# Computed binding of minibinder variants to the sulfur carrier protein ThiS

The target is the sulfur carrier protein ThiS from the Bacteroidota/Chlorobiota group.

Target sequence: MKVRVNSEKYELNDGDRVIALLKRLDLEGKKGFAVAVNAEVVPRSRWSDFLLHEEDEIIIISAAQGG

Starting binder sequence: QEEKEEKEKIKKIREKIQRFIRRYKKDGKLNESILPVFMKIQILLDEVEDDDDDEEELEEIIDEILDILEEFATNKGEKILEELYDEIKKIMNQ

Modelled complex:
């Protein structure tokens, strides 16, 4: 399946969850960032069970980015 | 025991923020200017670890959330963010 992360396309496996994407981006286990899927803010406690689908629009921001 | 009270305040604040996010989503107002504000706040909420954080660290994190809300409410004129700011401040003053 294909998703968009900060407007760039990424290819994931069907049934992947937010945590799988973060692993691909080398963000798993890191702090200081947040994830939204289709404008829904996903808390860290939900990353492992939040299911991603084809054409999901994902936004990732970090605390290091200016406001 | 005082730590227990701070944890309860943090949980109330988390619930308030989640309610406001749902309210924005329901109204179709979660756009590219508002969504980052809630995402930055979520970073800070995730940093508020259960049980082990110092009381001063928790207050500093909440103050940072309030600063983000105040700055964005001022710059974008969003009254709902002012409402959230006031509710968090009230919880912290309990």
């Amino acid at each position: 399946m294909k998703v968009r992360v900060n407007s760039e396309k990424y290819e994931l496996n069907d049934g992947d969850r937010v945590i799988a994407l973060l692993k691909r981006l080398d963000l798993e286990g890191k702090k200081g960032f947040a994830v939204a899927v289709n404008a829904e803010v996903v808390p860290r406690s939900r990353w492992s069970d939040f299911l991603l689908h084809e054409e999901d629009e994902i936004i990732i921001i970090s605390a290091a980015q200016g406001g | 025991q005082e730590e227990k009270e701070e944890k309860e305040k943090i949980k109330k604040i988390r619930e308030k923020i989640q309610r406001f996010i749902r309210r924005y989503k329901k109204d179709g107002k979660l756009n590219e200017s508002i969504l980052p504000v809630f995402m930055k706040i979520q970073i800070l909420l995730d940093e508020v670890e259960d049980d082990d954080d110092d009381e001063e660290e928790l207050e500093e994190i909440i103050d940072e959330i309030l600063d983000i809300l105040e700055e964005f409410a001022t710059n974008k004129g969003e009254k709902i963010l002012e409402e959230l700011y006031d509710e968090i401040k009230k919880i912290m003053n309990q």

All structures and binding outcomes described here are computational predictions; none comes from a laboratory measurement.

## 1. Isoleucine 21 to asparagine

The isoleucine 21 to asparagine variant is set against the parent, here the starting design, and its predicted binding to the target is superior. The edit is carried forward. Binder residue 21 lies on helix 1, where the isoleucine packs against target Val41. Asn21 keeps that contact, and its side chain also hydrogen-bonds to the backbone of target Ala39 and Val41. Nearby, binder Arg22 gains a salt bridge with target Glu40, although it also sits near the like-charged target Arg46. The gain probably reflects a polar side chain satisfying exposed backbone in this target loop.

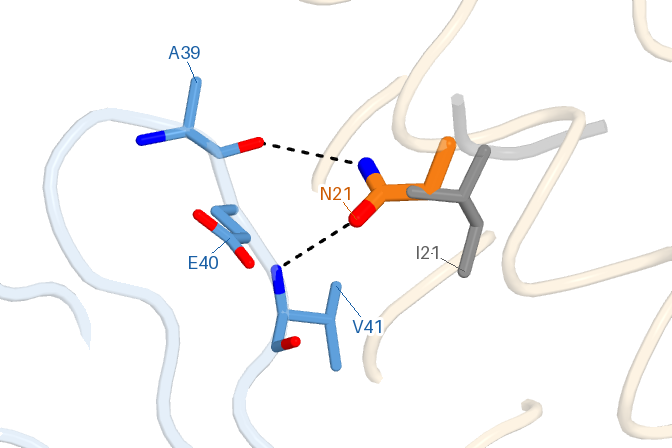
Close-up of isoleucine 21 to asparagine, with the old side chain in gray, the new one in orange and target residues Ala39, Glu40 and Val41 in blue. Only one of the repeated predictions is pictured each time, with dashes for its possible hydrogen bonds; some don't hold up in repeat predictions, and the text doesn't count them.

## 2. Glutamine 1 to serine, lysine 25 to arginine, serine 33 to glutamate

Predicted affinity of the binder for the target increases following glutamine 1 to serine, lysine 25 to arginine and serine 33 to glutamate, with the parent as reference. All three edits enter the new parent. Only residue 25, on helix 1, meets the target. Lys25 pairs with target Glu40 and hydrogen-bonds to the backbone of target Asn38; Arg25 preserves both interactions and adds packing on target Ala39. Arginine's larger, still positive side chain may account for part of the gain, but the edits are not separated. Arg22 loses its salt bridge with Glu40, so the improvement does not depend on that link.

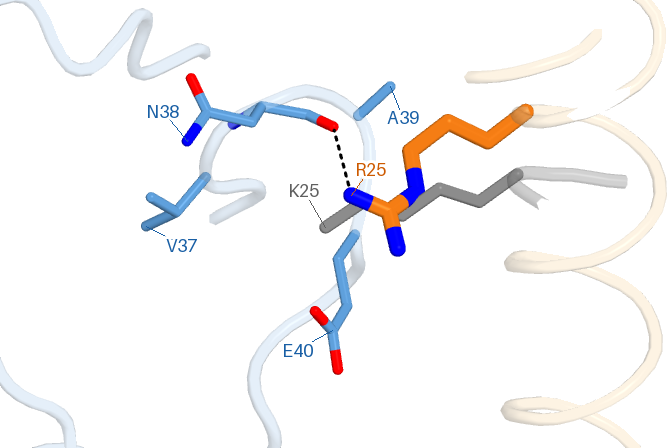
Close-up of lysine 25 to arginine, with target residues Val37, Asn38, Ala39 and Glu40.

## 3. Phenylalanine 38 to serine, lysine 40 to glutamate, isoleucine 43 to leucine, aspartate 46 to asparagine

Phenylalanine 38 to serine, lysine 40 to glutamate, isoleucine 43 to leucine and aspartate 46 to asparagine are together likely, relative to the parent, to be strongly detrimental to binding the target. The parent is retained. All four positions are on helix 2. Residues 38 and 40 only graze target Val41 and Ile61, before and after. Leu43 still packs on target Gly32, Phe33 and Ala63, but gives up Ala34 for Ile61 and Ser62. Asn46 keeps its contacts with target Arg44 and adds a hydrogen bond to the backbone of Phe33. Away from the edits, Asn21 loses its backbone hydrogen bonds and Arg25 its packing on Ala39. The decline may therefore involve a weaker grip by helix 1, though no single edit can be blamed.

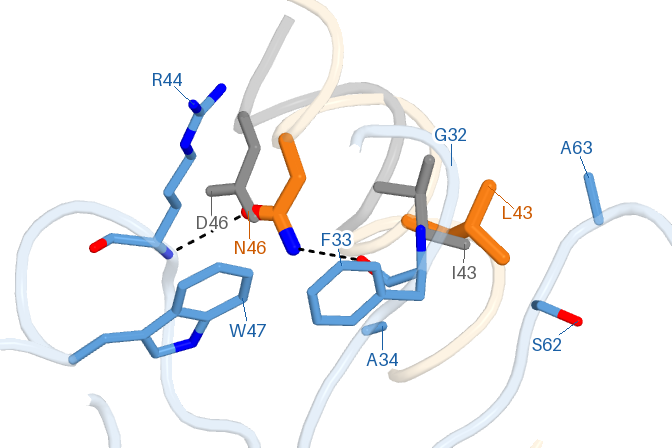
Close-up of isoleucine 43 to leucine and aspartate 46 to asparagine, with target residues Gly32, Phe33, Ala34, Arg44, Trp47, Ser62 and Ala63.

## 4. Methionine 39 to alanine, lysine 40 to leucine

It is through methionine 39 to alanine and lysine 40 to leucine that the binder is modified, and its predicted affinity for the target falls sharply. Neither edit is kept. In the parent, Met39 on helix 2 reaches across the target strands, packing on Ala34, Val35, Ala36, Ile59, Ile60 and Ile61. Ala39 retains only Ile61. Its neighbor at position 40 is marginal in both forms, shifting from the edge of target Ile61 to that of Ala63. The likeliest reason for the fall is that alanine is too short to cover this hydrophobic surface, although the second edit prevents a clean assignment.

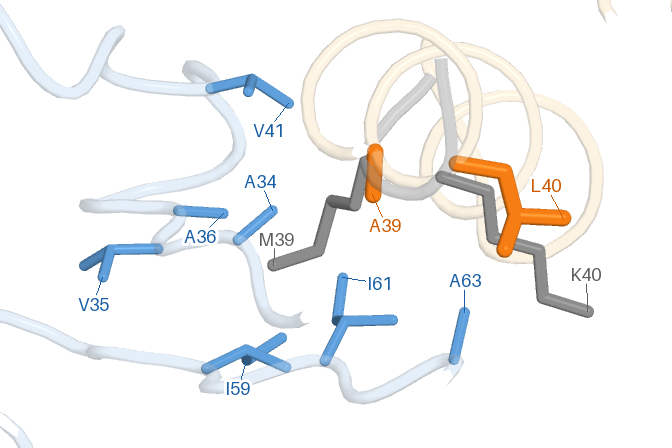
Close-up of methionine 39 to alanine and lysine 40 to leucine, with target residues Ala34, Val35, Ala36, Val41, Ile59, Ile61 and Ala63.

## 5. Leucine 30 to valine, isoleucine 43 to phenylalanine

Judged against the parent, the variant with leucine 30 to valine and isoleucine 43 to phenylalanine has a predicted hold on the target that is much looser. The parent remains in place. Residue 30, in the loop between the first two helices, makes slightly more of target Ala39 as valine than as leucine. At position 43 on helix 2, isoleucine packs on target Gly32, Phe33, Ala34 and Ala63, whereas phenylalanine keeps only Gly32 and Ala63. A bulky aromatic ring appears to suit this site less well than isoleucine, with the caveat that both edits are present.

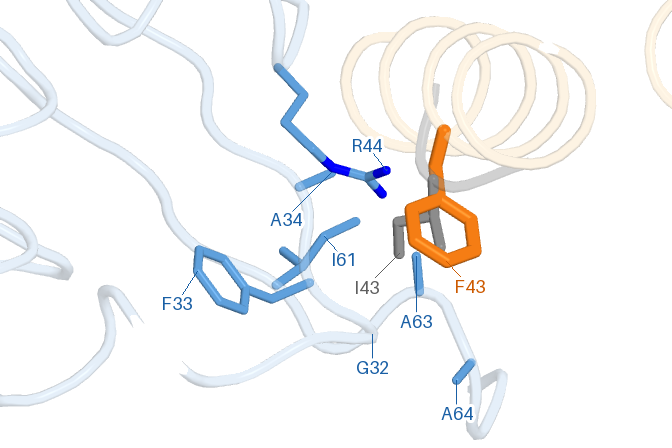
Close-up of isoleucine 43 to phenylalanine, with target residues Gly32, Phe33, Ala34, Arg44, Ile61, Ala63 and Ala64.

## 6. Isoleucine 10 to lysine, glutamine 18 to glutamate, lysine 40 to arginine, phenylalanine 72 to tyrosine

The variant combining isoleucine 10 to lysine, glutamine 18 to glutamate, lysine 40 to arginine and phenylalanine 72 to tyrosine is set against the parent, and its predicted binding to the target is inferior. The edits are set aside. Residues 10 and 72 have no steady contact with the target in either form. Residue 18, on helix 1, loses a marginal touch on target Pro43, and residue 40 stays at the edge of Ile61. Ile43 gains packing on target Ser62, but Asn21 loses its hydrogen bonds to the backbone of Ala39 and Val41. That loss may contribute; which edit causes it remains open.

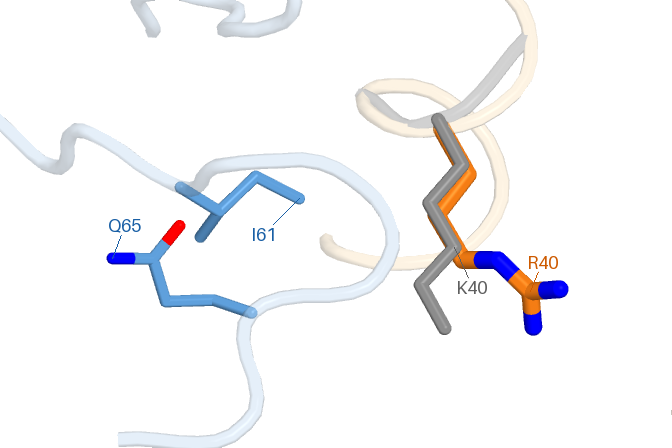
Close-up of lysine 40 to arginine, with target residues Ile61 and Gln65.

## 7. Methionine 39 to tyrosine

Predicted affinity of the binder for the target decreases greatly following methionine 39 to tyrosine, with the parent as reference. Methionine stays. This edit stands alone, so the effect belongs to position 39. Met39 packs along the target strands, on Ala34, Val35, Ala36, Ile59, Ile60 and Ile61. With tyrosine, the model no longer settles on a reliable placement, and no replacement contacts can be read. A plausible reason is that a rigid, partly polar ring is a poor substitute for a flexible hydrophobic chain on this surface.

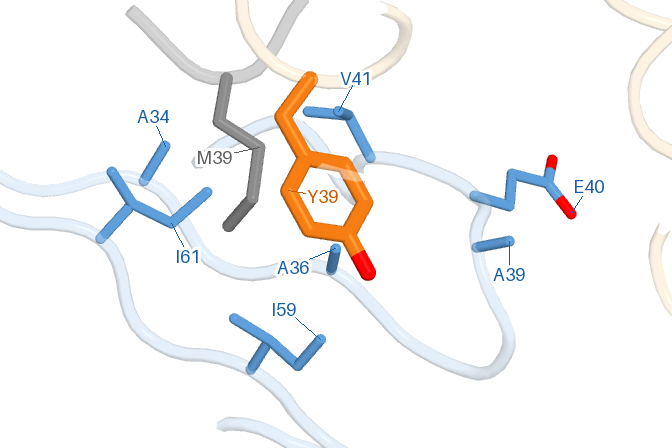
Close-up of methionine 39 to tyrosine, with target residues Ala34, Ala36, Ala39, Glu40, Val41, Ile59 and Ile61.

## 8. Leucine 35 to tyrosine, aspartate 50 to methionine

Leucine 35 to tyrosine and aspartate 50 to methionine are together likely, relative to the parent, to be severely detrimental to binding the target. The parent is unchanged. Leu35, on helix 2, packs on target Ala36 and Ala39; Asp50, in the loop after that helix, lies at the margin of target Arg44. The variant has no dependable predicted pose, so its new contacts cannot be described. Tyrosine's added bulk and polarity may be unwelcome beside two small alanines, but the paired edit leaves this unproven.

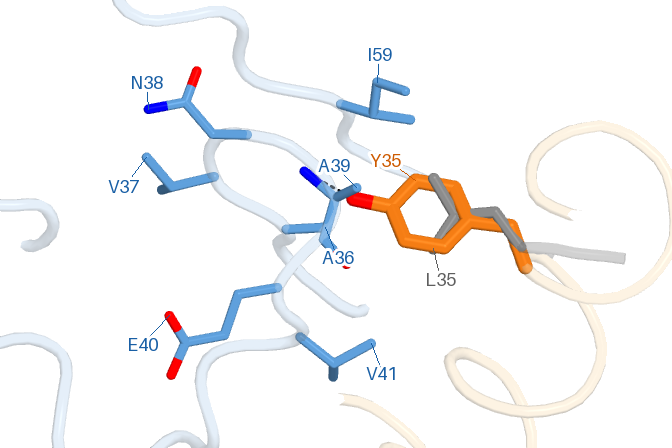
Close-up of leucine 35 to tyrosine, with target residues Ala36, Val37, Asn38, Ala39, Glu40, Val41 and Ile59.

## 9. Lysine 16 to alanine, glutamine 18 to valine, isoleucine 34 to valine, aspartate 50 to glutamate

It is through lysine 16 to alanine, glutamine 18 to valine, isoleucine 34 to valine and aspartate 50 to glutamate that the binder is modified, and its predicted affinity for the target rises. All four edits pass into the new parent. Residues 16 and 34 do not meet the target, and residue 18 gives up its faint touch on target Pro43. In the loop after helix 2, Asp50 only brushes target Arg44, whereas Glu50 forms a salt bridge with target Lys31. Glutamate's longer acidic side chain offers one possible reason for the gain, which the combination does not isolate.

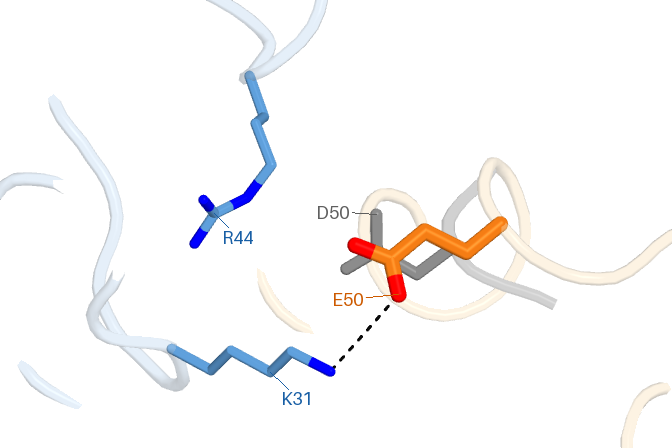
Close-up of aspartate 50 to glutamate, with target residues Lys31 and Arg44.

## 10. Asparagine 21 to valine, leucine 35 to valine, methionine 39 to valine

Judged against the parent, the variant with asparagine 21 to valine, leucine 35 to valine and methionine 39 to valine has a predicted hold on the target that is far looser. None of the edits is adopted. In the parent, Asn21 hydrogen-bonds to the backbone of target Ala39 and Val41, Leu35 packs on Ala36 and Ala39, and Met39 covers Ala34, Val35, Ala36, Ile59 and Ile61. The variant's pose is too uncertain to show what replaces them. Valine cannot supply asparagine's side-chain hydrogen bonds and is smaller than leucine or methionine, which probably weakens the interface; the separate contributions are unknown.

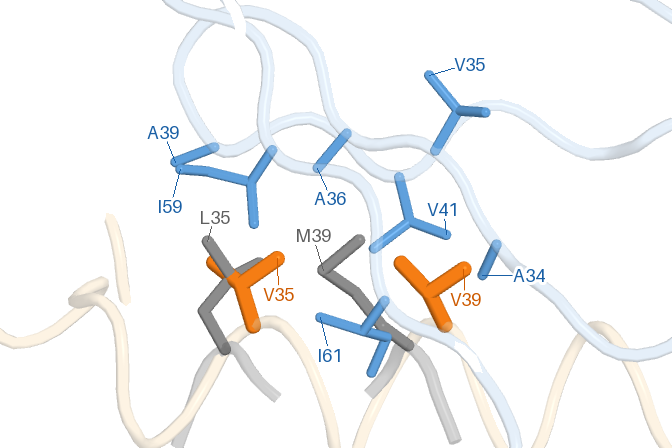
Close-up of methionine 39 to valine and leucine 35 to valine, the variant laid onto the earlier design's pose, with target residues Ala34, Val35, Ala36, Ala39, Val41, Ile59 and Ile61.

## 11. Threonine 74 to arginine, methionine 92 to valine

The variant with threonine 74 to arginine and methionine 92 to valine is set against the parent, and its predicted binding to the target is superior. Both edits are carried forward. They lie on helices 3 and 4, with no steady target contact before or after. Elsewhere, binder Glu49 gains a salt bridge with target Lys31. Whether that accounts for the improvement is unclear, since neither edited side chain reaches the interface.

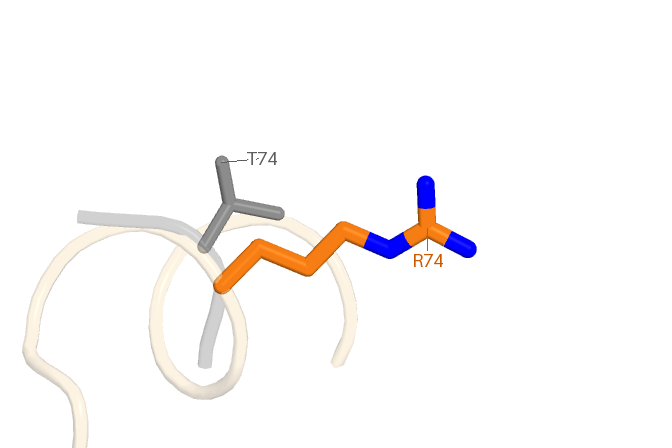
Close-up of threonine 74 to arginine, where no target residue is close enough to be drawn.

## 12. Leucine 35 to phenylalanine, phenylalanine 38 to leucine

Predicted affinity of the binder for the target decreases following leucine 35 to phenylalanine and phenylalanine 38 to leucine, with the parent as reference. The parent is kept. On helix 2, Phe35 retains packing on target Ala36 and Ala39 and adds Ile59, while Leu38 loses a slight touch on Val41. Met39 gains Val41 and Gln42 gains Ala34, but Ile43 loses Ser62. The contacts alone do not explain the decline; the larger ring at position 35 may disturb how its neighbors fit.

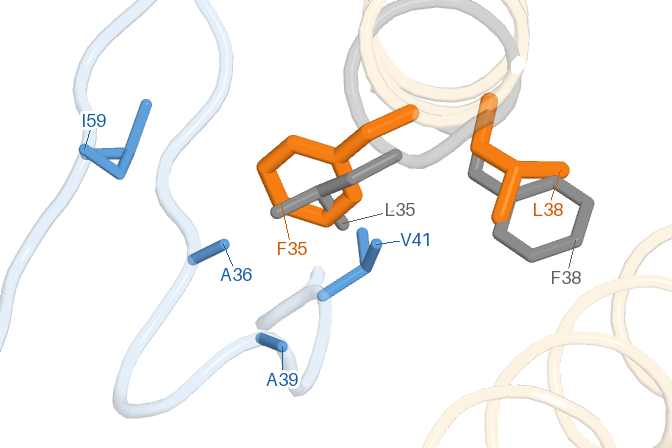
Close-up of leucine 35 to phenylalanine and phenylalanine 38 to leucine, with target residues Ala36, Ala39, Val41 and Ile59.

## 13. Glutamate 3 to lysine, proline 36 to alanine, lysine 40 to arginine

Glutamate 3 to lysine, proline 36 to alanine and lysine 40 to arginine are together likely, relative to the parent, to be neutral for binding the target. The parent is not replaced. Residue 3 is remote from the target, and residue 36 merely skirts Ile61 in both forms. Arg40 stays near Ile61 but leaves Gly66. Glu49 loses its salt bridge with target Lys31 without a net predicted penalty, suggesting that this link is not decisive by itself.

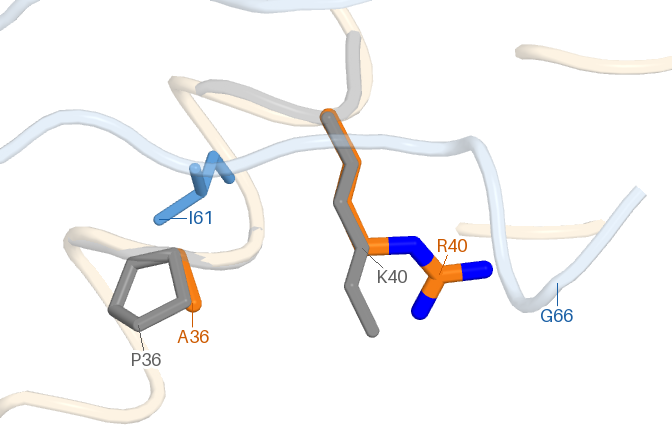
Close-up of lysine 40 to arginine and proline 36 to alanine, with target residues Ile61 and Gly66.

## 14. Valine 18 to glutamate, aspartate 27 to glutamate, glutamine 42 to serine

It is through valine 18 to glutamate, aspartate 27 to glutamate and glutamine 42 to serine that the binder is modified, and its predicted affinity for the target falls. The edits are not retained. Residues 18 and 27 make no steady target contact. Gln42, on helix 2, packs on target Val41 and Pro43, while Ser42 hardly reaches either. The salt bridge between binder Glu49 and target Lys31 also disappears. Serine's shorter side chain is a likely contributor, though not an isolated one.

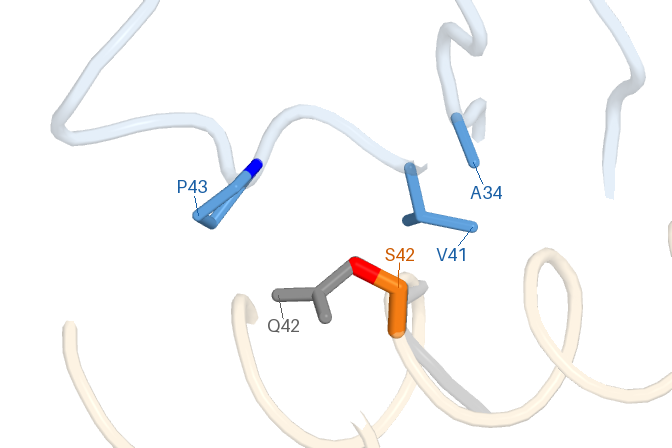
Close-up of glutamine 42 to serine, with target residues Ala34, Val41 and Pro43.

## 15. Isoleucine 10 to alanine, lysine 76 to leucine

Judged against the parent, the variant with isoleucine 10 to alanine and lysine 76 to leucine has a predicted hold on the target that is much looser. The parent stands. Residues 10 and 76, on helices 1 and 3, do not contact the target in either form. Arg22 even gains a salt bridge with target Glu40, while again approaching Arg46, and Arg25 gains a hydrogen bond to the backbone of Asn38. The interface contacts therefore do not explain the drop.

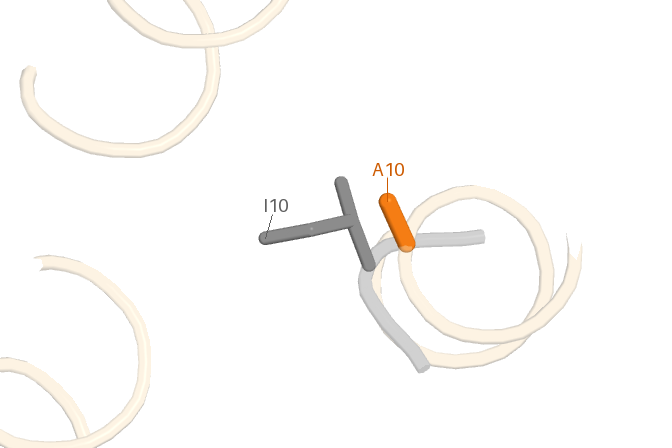
Close-up of isoleucine 10 to alanine, where no target residue is close enough to be drawn.

## 16. Phenylalanine 20 to tyrosine, lysine 26 to glutamate

The variant with phenylalanine 20 to tyrosine and lysine 26 to glutamate is set against the parent, and its predicted binding to the target is indistinguishable. The parent is left as it is. Both residues are on helix 1 without steady target contact, before or after. The absence of any recorded change at the interface is consistent with the neutral result.

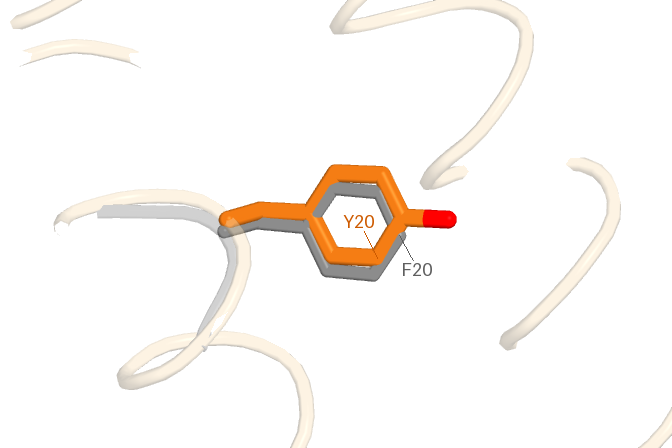
Close-up of phenylalanine 20 to tyrosine, where no target residue is close enough to be drawn.

## 17. Isoleucine 10 to alanine

Predicted affinity of the binder for the target decreases greatly following isoleucine 10 to alanine alone, with the parent as reference. Isoleucine remains. Residue 10 touches no part of the target, and Arg25 again gains its hydrogen bond to the backbone of target Asn38, while Glu49 loses its salt bridge with Lys31. Since loss of that bridge is tolerated in variant 13, a more plausible reason is that the smaller side chain weakens packing within the binder itself. The single edit also shows that the drop in variant 15 does not require the change at position 76.

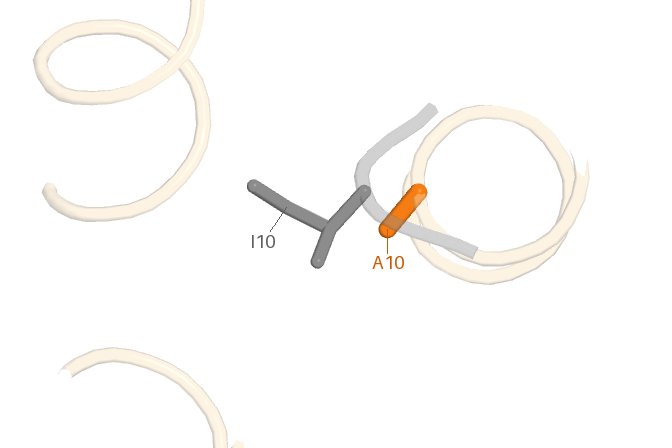
Close-up of isoleucine 10 to alanine, where no target residue is close enough to be drawn.

## Final design and what the target favors

The best design is the parent established by variant 11, predicted to bind far better than the starting design.

Final binder sequence: SEEKEEKEKIKKIREAIVRFNRRYRKDGKLNEEVLPVFMKIQILLDEVEEDDDDEEELEEIIDEILDILEEFARNKGEKILEELYDEIKKIVNQ

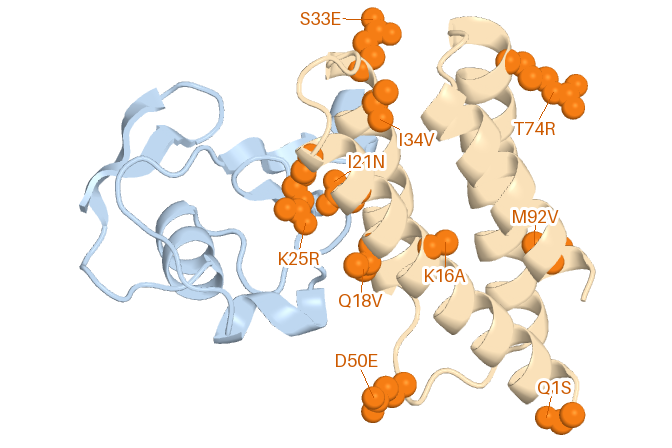
The whole final complex, with the target in pale blue, the binder in pale orange and the side chains that differ from the start as orange spheres.

The predictions favor a hydrophobic center on helix 2, bordered by polar and charged contacts. Met39 is the clearest requirement: tyrosine alone is strongly unfavorable, and alanine and valine also fail in combinations, so a long, flexible hydrophobic side chain is preferred over the target strands. Leu35 and Ile43 are best left unchanged beside the small residues they cover; every replacement tried there accompanies a decline, always with other edits present.

Around this center, Asn21 suits the exposed backbone of target Ala39 and Val41, and a positive residue at position 25 suits target Glu40, with arginine favored in combination. Gln42 appears preferable to the shorter serine near Val41 and Pro43. Asp46 is worth keeping near Arg44, though its replacement is tested only alongside other edits. Acidic residues at positions 49 and 50 can pair with target Lys31, but the Glu49 bridge is not decisive.

The predictions advise against shortening or stiffening the side chain at position 39, and against judging an edit by target contacts alone. Ile10 lies away from the interface, yet trimming it to alanine is strongly unfavorable, so the binder's own packing deserves the same care as its contact surface.